The target offered a nanobody two kinds of surface side by side. One was greasy, built from L12, L24, L25, L57, W60 and I61. The other was polar and often basic, with K3, R58, R64, T65 and K66 around it and the flexible chain ends, M1 and Q69, at its margins. A good binder had to bury oily side chains in the first without leaving the second unsatisfied.

The target was an AlpA-family transcriptional regulator from Eubacteriales, possibly a single domain of it. Everything below, structures and outcomes alike, is a prediction model's opinion of the interface, and nothing was measured at the bench. Residues are numbered sequentially along each chain, not by an antibody scheme.

Target sequence: MKKSIYTSYDELPLLLNVKQLADLLGVSDSSVYELIQEDGFPSLRIGKRIVIPKEELRVWISARTKEVQ

Starting nanobody: QVQLVESGGGSVQAGGSLRLSCAASGSTSNVNAYGWFRQAPGKEREGVAALLVVFGIPYYANSVKGRFTVSLDNAKNTVYLQMNSLKPEDTALYYCAAATPFRLNLLDPSAYDYWGQGTQVTVSA

This is the structural model for those sequences.
């Protein structure tokens, strides 16, 4: 079973890579790549690498889950 | 595996308050969300409140917004539901639930993998 290595917001790195985000959410890397394609998802490209700022991730998740509820 | 044990239920007059507790044990570092659900006689189980653990983001059913507060004490692995301004319509068996993968539909029972046995809340007029 996949498990999260983060227990609080402050423990998150300022920028998460795809694997760190997958671990945080308890989903596969491929699920994260699909998530990144959603409109407004806060990813950045640094060369060929994708990183996700935790501050913008929190805002996006809060807004997206509010819409779904 | 995650085990959940609810406590703090009881009887109270309308307008009163209760605080429910949910002690989580086992592989709790894997939990991404906790939820509170309730089921009244003759009704389907409904979502009441939920908390995204790492982000600390709470969600509430419209019927309880402004009256109920969900919180987590990480040190004790205990989730709380503070229930204020209770109404007879809040009478139900209250369940704690935990989800290990991230899911968006946090007030839907289908989002949750582990369930407690429930604690009864009775609100008299």
């Amino acid at each position: 079973m996949k498990k999260s290595i983060y227990t609080s917001y402050d423990e998150l790195p300022l920028l998460l890579n795809v694997k760190q985000l997958a671990d945080l959410l308890g989903v596969s890397d491929s699920s994260v790549y699909e998530l990144i394609q959603e409109d407004g998802f806060p990813s950045l490209r640094i060369g060929k690498r994708i990183v996700i700022p935790k501050e913008e991730l929190r805002v996006w998740i809060s807004a997206r889950t509010k819409e779904v509820q | 595996q995650v085990q959940l044990v609810e406590s703090g239920g009881g009887s109270v007059q309308a307008g009163g308050s209760l605080r429910l507790s949910c002690a989580a044990s086992g592989s709790t570092s894997n939990v991404n969300a906790y939820g509170w659900f309730r089921q009244a006689p003759g009704k389907e189980r409904e979502g009441v409140a939920a908390l995204l653990v790492v982000f600390g983001i709470p969600y509430y059913a419209n019927s309880v917004k402004g009256r109920f507060t969900v919180s987590l004490d990480n040190a004790k692995n205990t989730v709380y539901l503070q229930m204020n301004s209770l109404k007879p319509e809040d009478t139900a068996l209250y369940y704690c639930a935990a989800a290990t993968p991230f899911r968006l539909n946090l007030l839907d029972p289908s989002a949750y993998d582990y369930w407690g046995q429930g604690t009864q809340v009775t609100v008299s007029a």

In the starting model, the binder's CDR2 supplied V54 and F55 to the greasy surface, with I57 and Y59 reaching S62, T65 and Q69. CDR3 added F102 against L25 and I61, L104 against R64, T65 and V68, and backbone hydrogen bonds from L104, L106 and L107 to Q69. N30, in CDR1, touched K3. This design was the first parent.

### Mutant 1: Y59M and L106I

Two substitutions were made together: Y to M at position 59 in CDR2, and L to I at position 106 in CDR3. The predicted effect was neutral, and the parent was kept. Y59 had hydrogen-bonded to the target's T65 and touched Q69; M59 lost both but still lay against T65 and reached K66. I106 gave up its backbone hydrogen bond to Q69 and touched T65 instead. Both replacements were still sizeable and hydrophobic, which may be why the trade came out even.

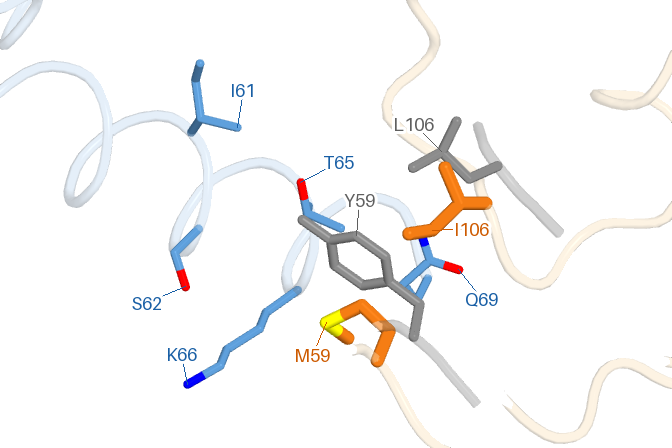
Close-up of Y59M and L106I, old side chains gray and new ones orange, with target residues I61, S62, T65, K66 and Q69 in blue. Throughout, dashed lines are the polar contacts of just the one model drawn; a bond that most other predictions lack is treated as absent in the text.

### Mutant 2: V54E

Here V became E at position 54, in CDR2. The predicted effect was negative, so the parent stayed. V54 had sat among T7, S8, L12 and L24 of the target, with a backbone-to-backbone hydrogen bond to Y9. The model gave E54 no reliable placement, so its new contacts could not be read. A likely reason is that a charged carboxylate was poorly suited to a spot lined partly by leucines.

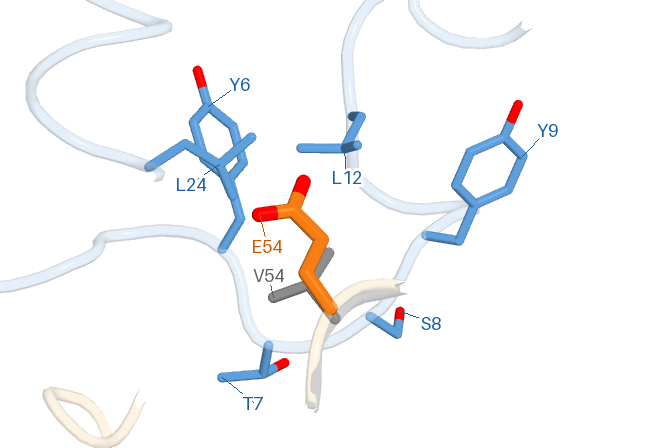
Close-up of V54E laid onto the parent's pose, with target residues Y6, T7, S8, Y9, L12 and L24.

### Mutant 3: F55H and F102L

This mutant paired F to H at position 55 in CDR2 with F to L at position 102 in CDR3. The predicted effect was negative, and the parent was retained. F55 had covered Y9, L24, L57, R58 and I61, while F102 had touched L25 and I61 and hydrogen-bonded to L25 through its backbone. Neither replacement was placed with confidence. Both swaps removed a large, oily ring, which plausibly weakened the greasy contact, but the pair did not show which loss mattered more.

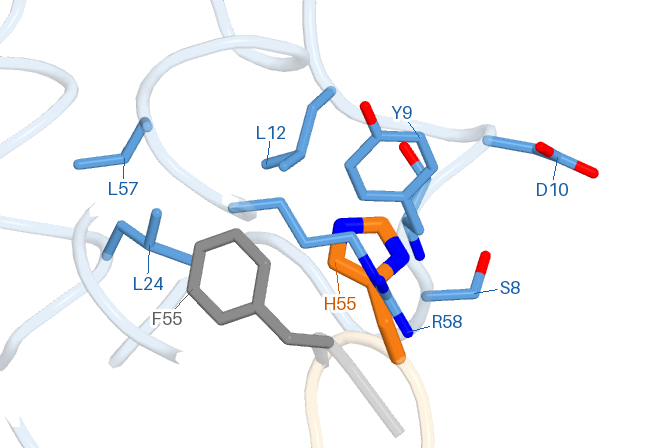
Close-up of F55H laid onto the parent's pose, with target residues S8, Y9, D10, L12, L24, L57 and R58.

### Mutant 4: T100L and L104F

Two CDR3 positions changed: T to L at 100 and L to F at 104. The predicted effect was strongly positive, and this mutant became the new parent. T100 had made only marginal contact with L25, whereas L100 rested on M1. F104 kept its predecessor's contacts with R64, T65 and V68, along with the backbone hydrogen bond to Q69, and added L35 and W60. The larger aromatic side chain probably buried more of the target's surface, though the gain belonged to the pair.

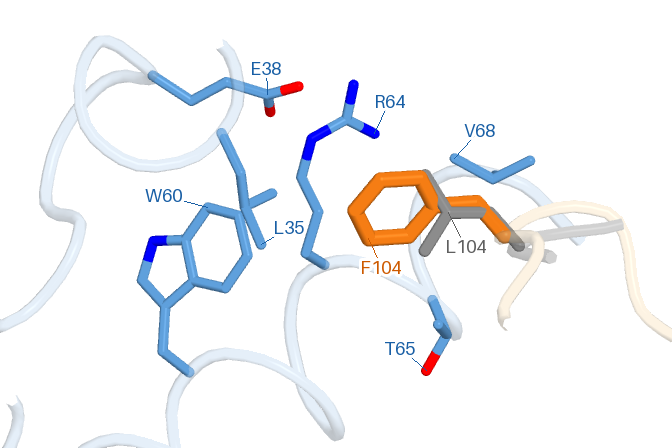
Close-up of L104F, with target residues L35, E38, W60, R64, T65 and V68.

### Mutant 5: I57F

At position 57 in CDR2, I was replaced by F. The predicted effect was negative, and the parent from mutant 4 was kept. F57 still touched S62 and added R58, so its own contacts did not shrink. The losses lay nearby: F55's backbone hydrogen bond to R58, Y59's hydrogen bond to T65, and F102's contact with T65. The bulkier ring may have disturbed its neighbors.

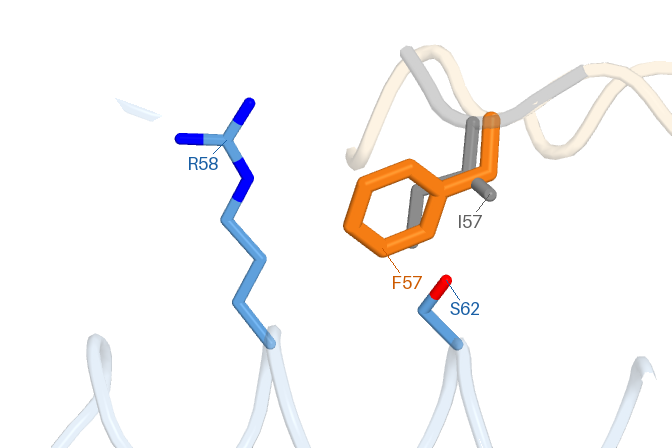
Close-up of I57F, with target residues R58 and S62.

### Mutant 6: Y59E and F104L

This mutant combined Y to E at position 59 with F to L at position 104, the latter restoring the starting residue. The predicted effect was strongly negative, and the parent stood. In the parent, Y59 had hydrogen-bonded to T65 and touched K66 and Q69, while F104 had spanned L35, W60, R64, T65 and V68. Neither new side chain received a dependable position. Losing two aromatic rings at once was a plausible cause. E59 might have been expected to suit nearby K66, but any such attraction did not rescue the mutant.

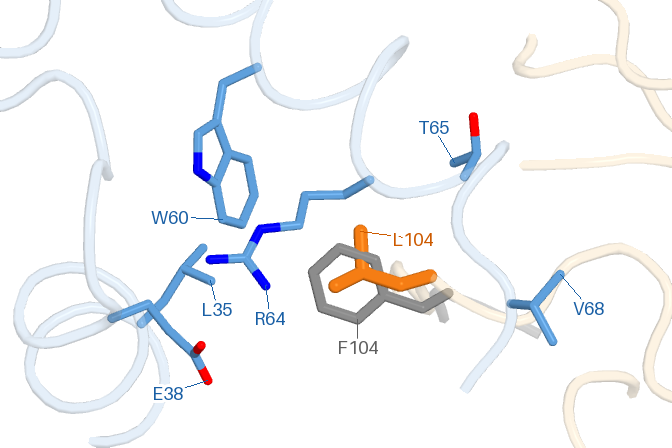
Close-up of F104L, with target residues L35, E38, W60, R64, T65 and V68.

### Mutant 7: L100T and N105R

In CDR3, L went back to T at position 100, and N became R at position 105. The predicted effect was neutral, leaving the parent in place. T100 lost the contact with M1, keeping only a faint one with L25. R105 gained a hydrogen bond to the backbone of V68, where N105 had made only slight contact. F104 no longer touched V68, and L107 no longer touched Q69. A modest loss and a modest gain may have canceled, but the pair could not prove it.

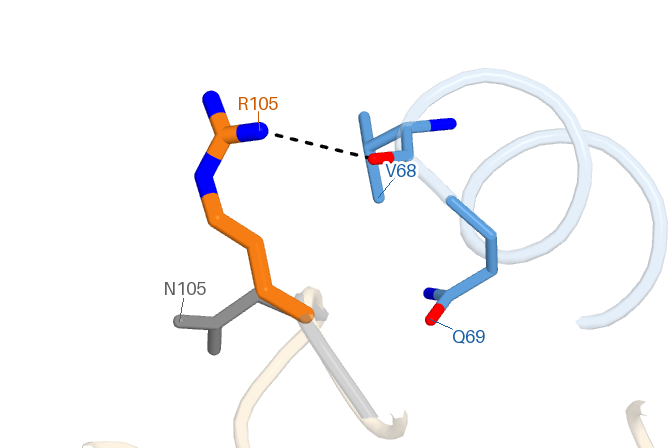
Close-up of N105R, with target residues V68 and Q69.

### Mutant 8: L100F and F102D

Again two CDR3 residues changed: L to F at position 100 and F to D at position 102. The predicted effect was strongly negative, and the parent was unchanged. L100 had touched M1, and F102 had lain on L25, I61 and T65 while its backbone hydrogen-bonded to L25. The model could not settle either new side chain. Putting a negative charge where a ring had met L25 and I61 was the likelier problem, though F100 was not tested separately.

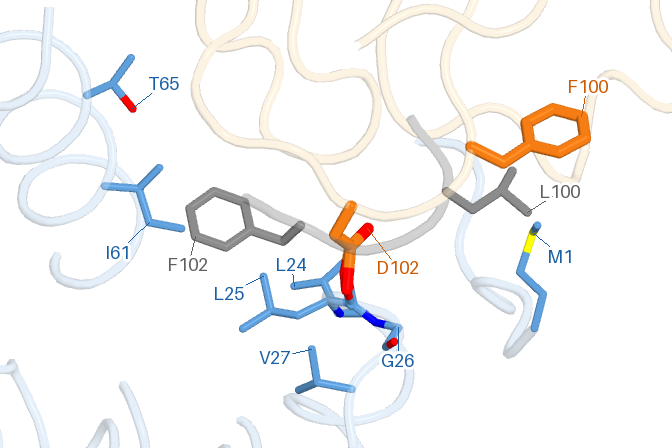
Close-up of F102D and L100F, with target residues M1, L24, L25, G26, V27, I61 and T65.

### Mutant 9: Y59R and F104N

Y became R at position 59, and F became N at position 104. The predicted effect was negative, so the parent carried on. R59 formed hydrogen bonds to S62, both side chain and backbone, and touched K66. N104 hydrogen-bonded to R64 but lost L35, W60, T65 and V68, and the backbone hydrogen bonds from L106 and L107 to Q69 disappeared. The new polar contacts apparently did not repay the lost aromatic surface.

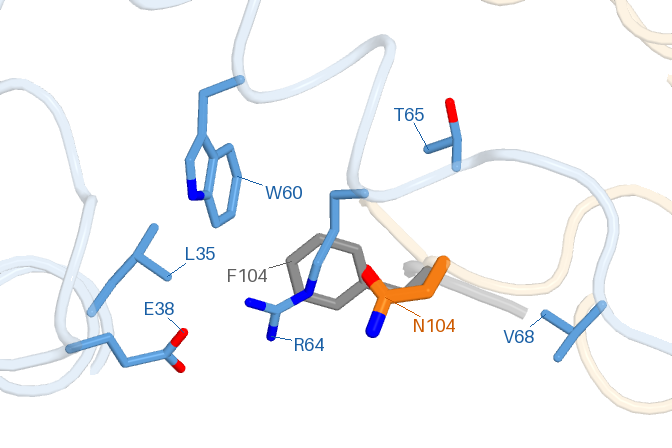
Close-up of F104N, with target residues L35, E38, W60, R64, T65 and V68.

### Mutant 10: F55W and P101G

F was changed to W at position 55 in CDR2, and P to G at position 101 in CDR3. The predicted effect was strongly negative, and the parent remained. W55 preserved all of F55's contacts and added L12. G101, however, lost P101's contact with M1, and the binder's N32 and F102 lost their hydrogen bonds to L25. Glycine's lack of a side chain explained the missing M1 contact, but the contacts did not reveal how the two substitutions shared the damage.

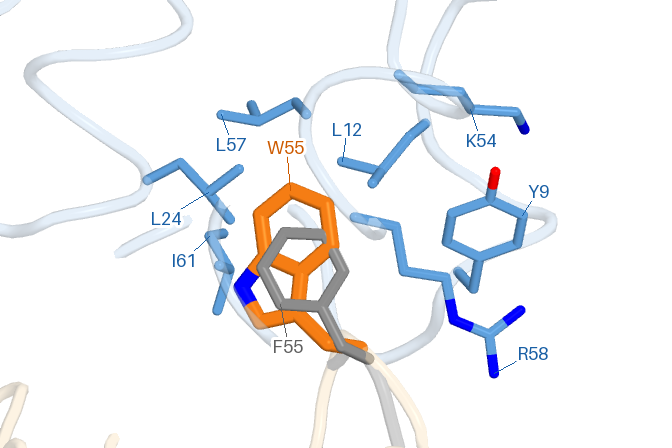
Close-up of F55W, with target residues Y9, L12, L24, K54, L57, R58 and I61.

### Mutant 11: L106A

A single CDR3 substitution took L to A at position 106. The predicted effect was strongly negative, and the parent was kept. L106's backbone hydrogen bond to Q69 was gone, and A106 made only weak contact with T65 and Q69. Y59 also exchanged its hydrogen bond to T65 for one to the backbone of S62. Lost side-chain bulk was the probable cause: I106, similar in size to leucine, had also lacked the Q69 bond in mutant 1 without a net penalty.

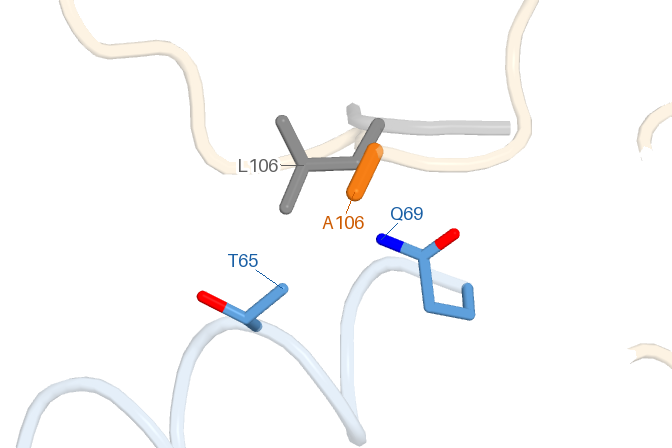
Close-up of L106A, with target residues T65 and Q69.

### Mutant 12: N30E and F55I

N was replaced by E at position 30 in CDR1, and F by I at position 55 in CDR2. The predicted effect was strongly negative, with no change of parent. E30 lost the contact with K3 despite its opposite charge, and only grazed M1. I55 kept R58 alone, losing Y9, L24, L57 and I61 as well as the backbone hydrogen bond. The smaller, non-aromatic side chain at 55 probably covered too little surface, although E30 may have contributed.

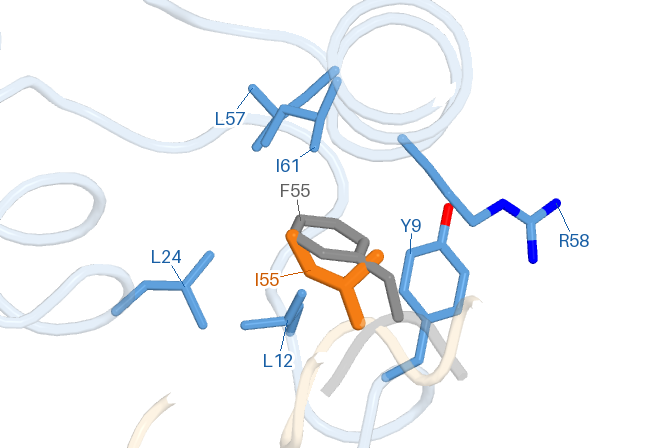
Close-up of F55I, with target residues Y9, L12, L24, L57, R58 and I61.

### Mutant 13: N32R

At position 32 in CDR1, N became R. The predicted effect was positive, and this mutant became the parent. N32 had touched L25 and hydrogen-bonded to its backbone. R32 instead formed hydrogen bonds to the backbones of D23 and L24, and spread across S4, L25 and G26. The longer, positively charged side chain likely helped by reaching more of the target, and as a lone substitution it could be credited with the gain.

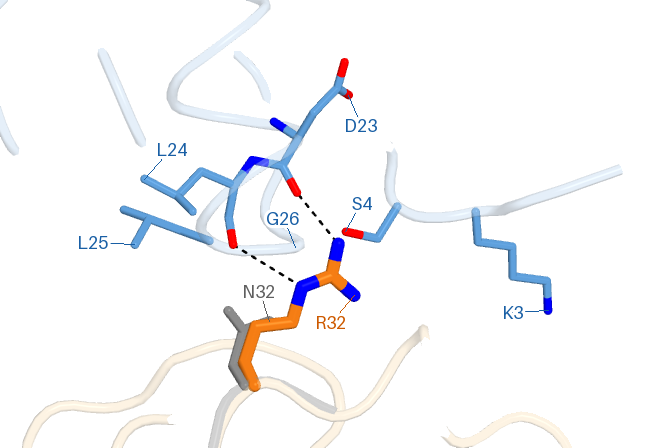
Close-up of N32R, with target residues K3, S4, D23, L24, L25 and G26.

### Mutant 14: I57S and N105R

This mutant joined I to S at position 57 in CDR2 with N to R at position 105 in CDR3. The predicted effect was positive, and it took over as the parent. S57 replaced I57's greasy contact with S62 by a hydrogen bond, and R105 hydrogen-bonded to the backbone of V68. Y59 gained a bond to the backbone of S62, while F55 lost its backbone bond to R58. Small and polar seemed to suit position 57 beside S62, but the benefit was shared with R105.

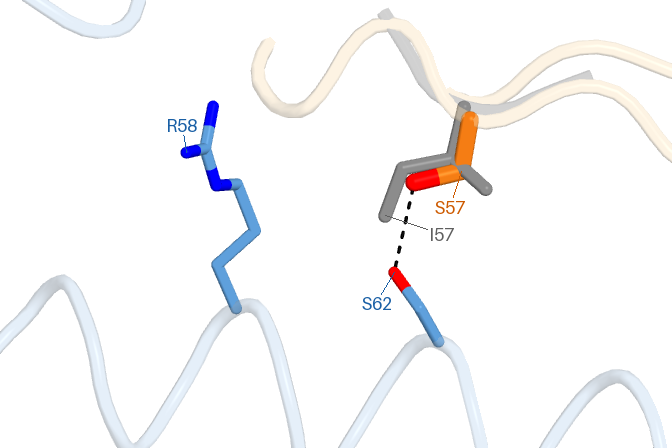
Close-up of I57S, with target residues R58 and S62.

### Mutant 15: F55W and S57F

Two CDR2 substitutions came together: F to W at position 55 and S to F at position 57. The predicted effect was strongly negative, and the parent held. W55 kept its predecessor's contacts and regained L24. F57 touched R58 but lost the hydrogen bond to S62, while F104 let go of I61 and T65. Two bulkier rings close together probably crowded this edge of the interface.

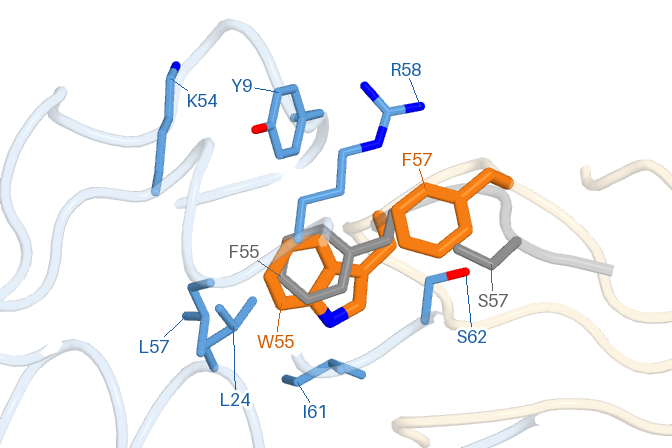
Close-up of F55W and S57F, with target residues Y9, L24, K54, L57, R58, I61 and S62.

### Mutant 16: F55W

The same F to W substitution at position 55 was then made alone. The predicted effect was negative, and the parent was retained. W55 touched everything F55 had, plus L24 and L25, yet S57 and Y59 both lost their hydrogen bonds to S62. The larger ring may have gained its own contacts at its neighbors' expense.

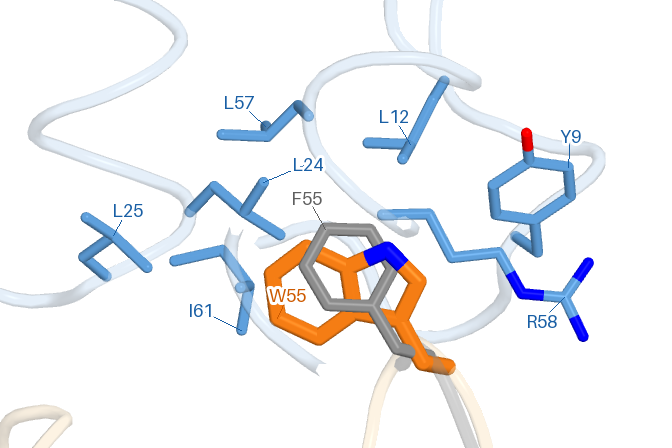
Close-up of F55W, with target residues Y9, L12, L24, L25, L57, R58 and I61.

### The final design and its lessons

The best design overall was mutant 14, predicted to be far better than the start and modeled with a confident interface. It carried five substitutions: N32R, I57S, T100L, L104F and N105R.

Final nanobody: QVQLVESGGGSVQAGGSLRLSCAASGSTSNVRAYGWFRQAPGKEREGVAALLVVFGSPYYANSVKGRFTVSLDNAKNTVYLQMNSLKPEDTALYYCAAALPFRFRLLDPSAYDYWGQGTQVTVSA

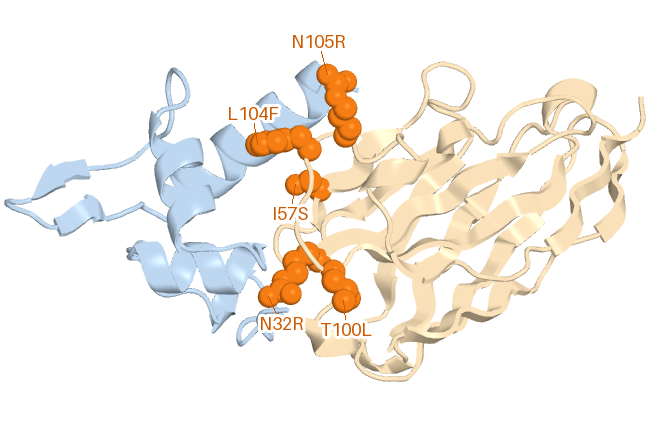
The whole final complex, target pale blue and binder pale orange, with side chains that differ from the start shown as orange spheres.

The predictions favored an oily core of binder residues V54, F55, F102 and F104. Position 54 wanted a small hydrophobic side chain and did not tolerate glutamate. Position 55 favored phenylalanine: tryptophan was worse even alone, while histidine and isoleucine failed only in paired tests. Aromatic rings also looked best at 102 and 104, though every test there was paired.

Around that core, reach and polarity mattered. Arginine at 32 had the clearest support, as a single substitution that found the backbones of D23 and L24. Serine at 57 suited S62, and arginine at 105 reached V68, but their gain was joint; phenylalanine at 57 was unfavorable alone. Position 106 needed a side chain larger than alanine. Tyrosine at 59 was a sound choice, with methionine apparently tolerated and charged replacements doubtful. Leucine at 100 remained uncertain, since reverting it alongside N105R cost nothing overall.

The predictions advised against acids in the greasy surface, shrinking the side chains that covered it, and adding bulk at 55 or 57. More contact at one residue was no guarantee of a better interface when its neighbors lost theirs.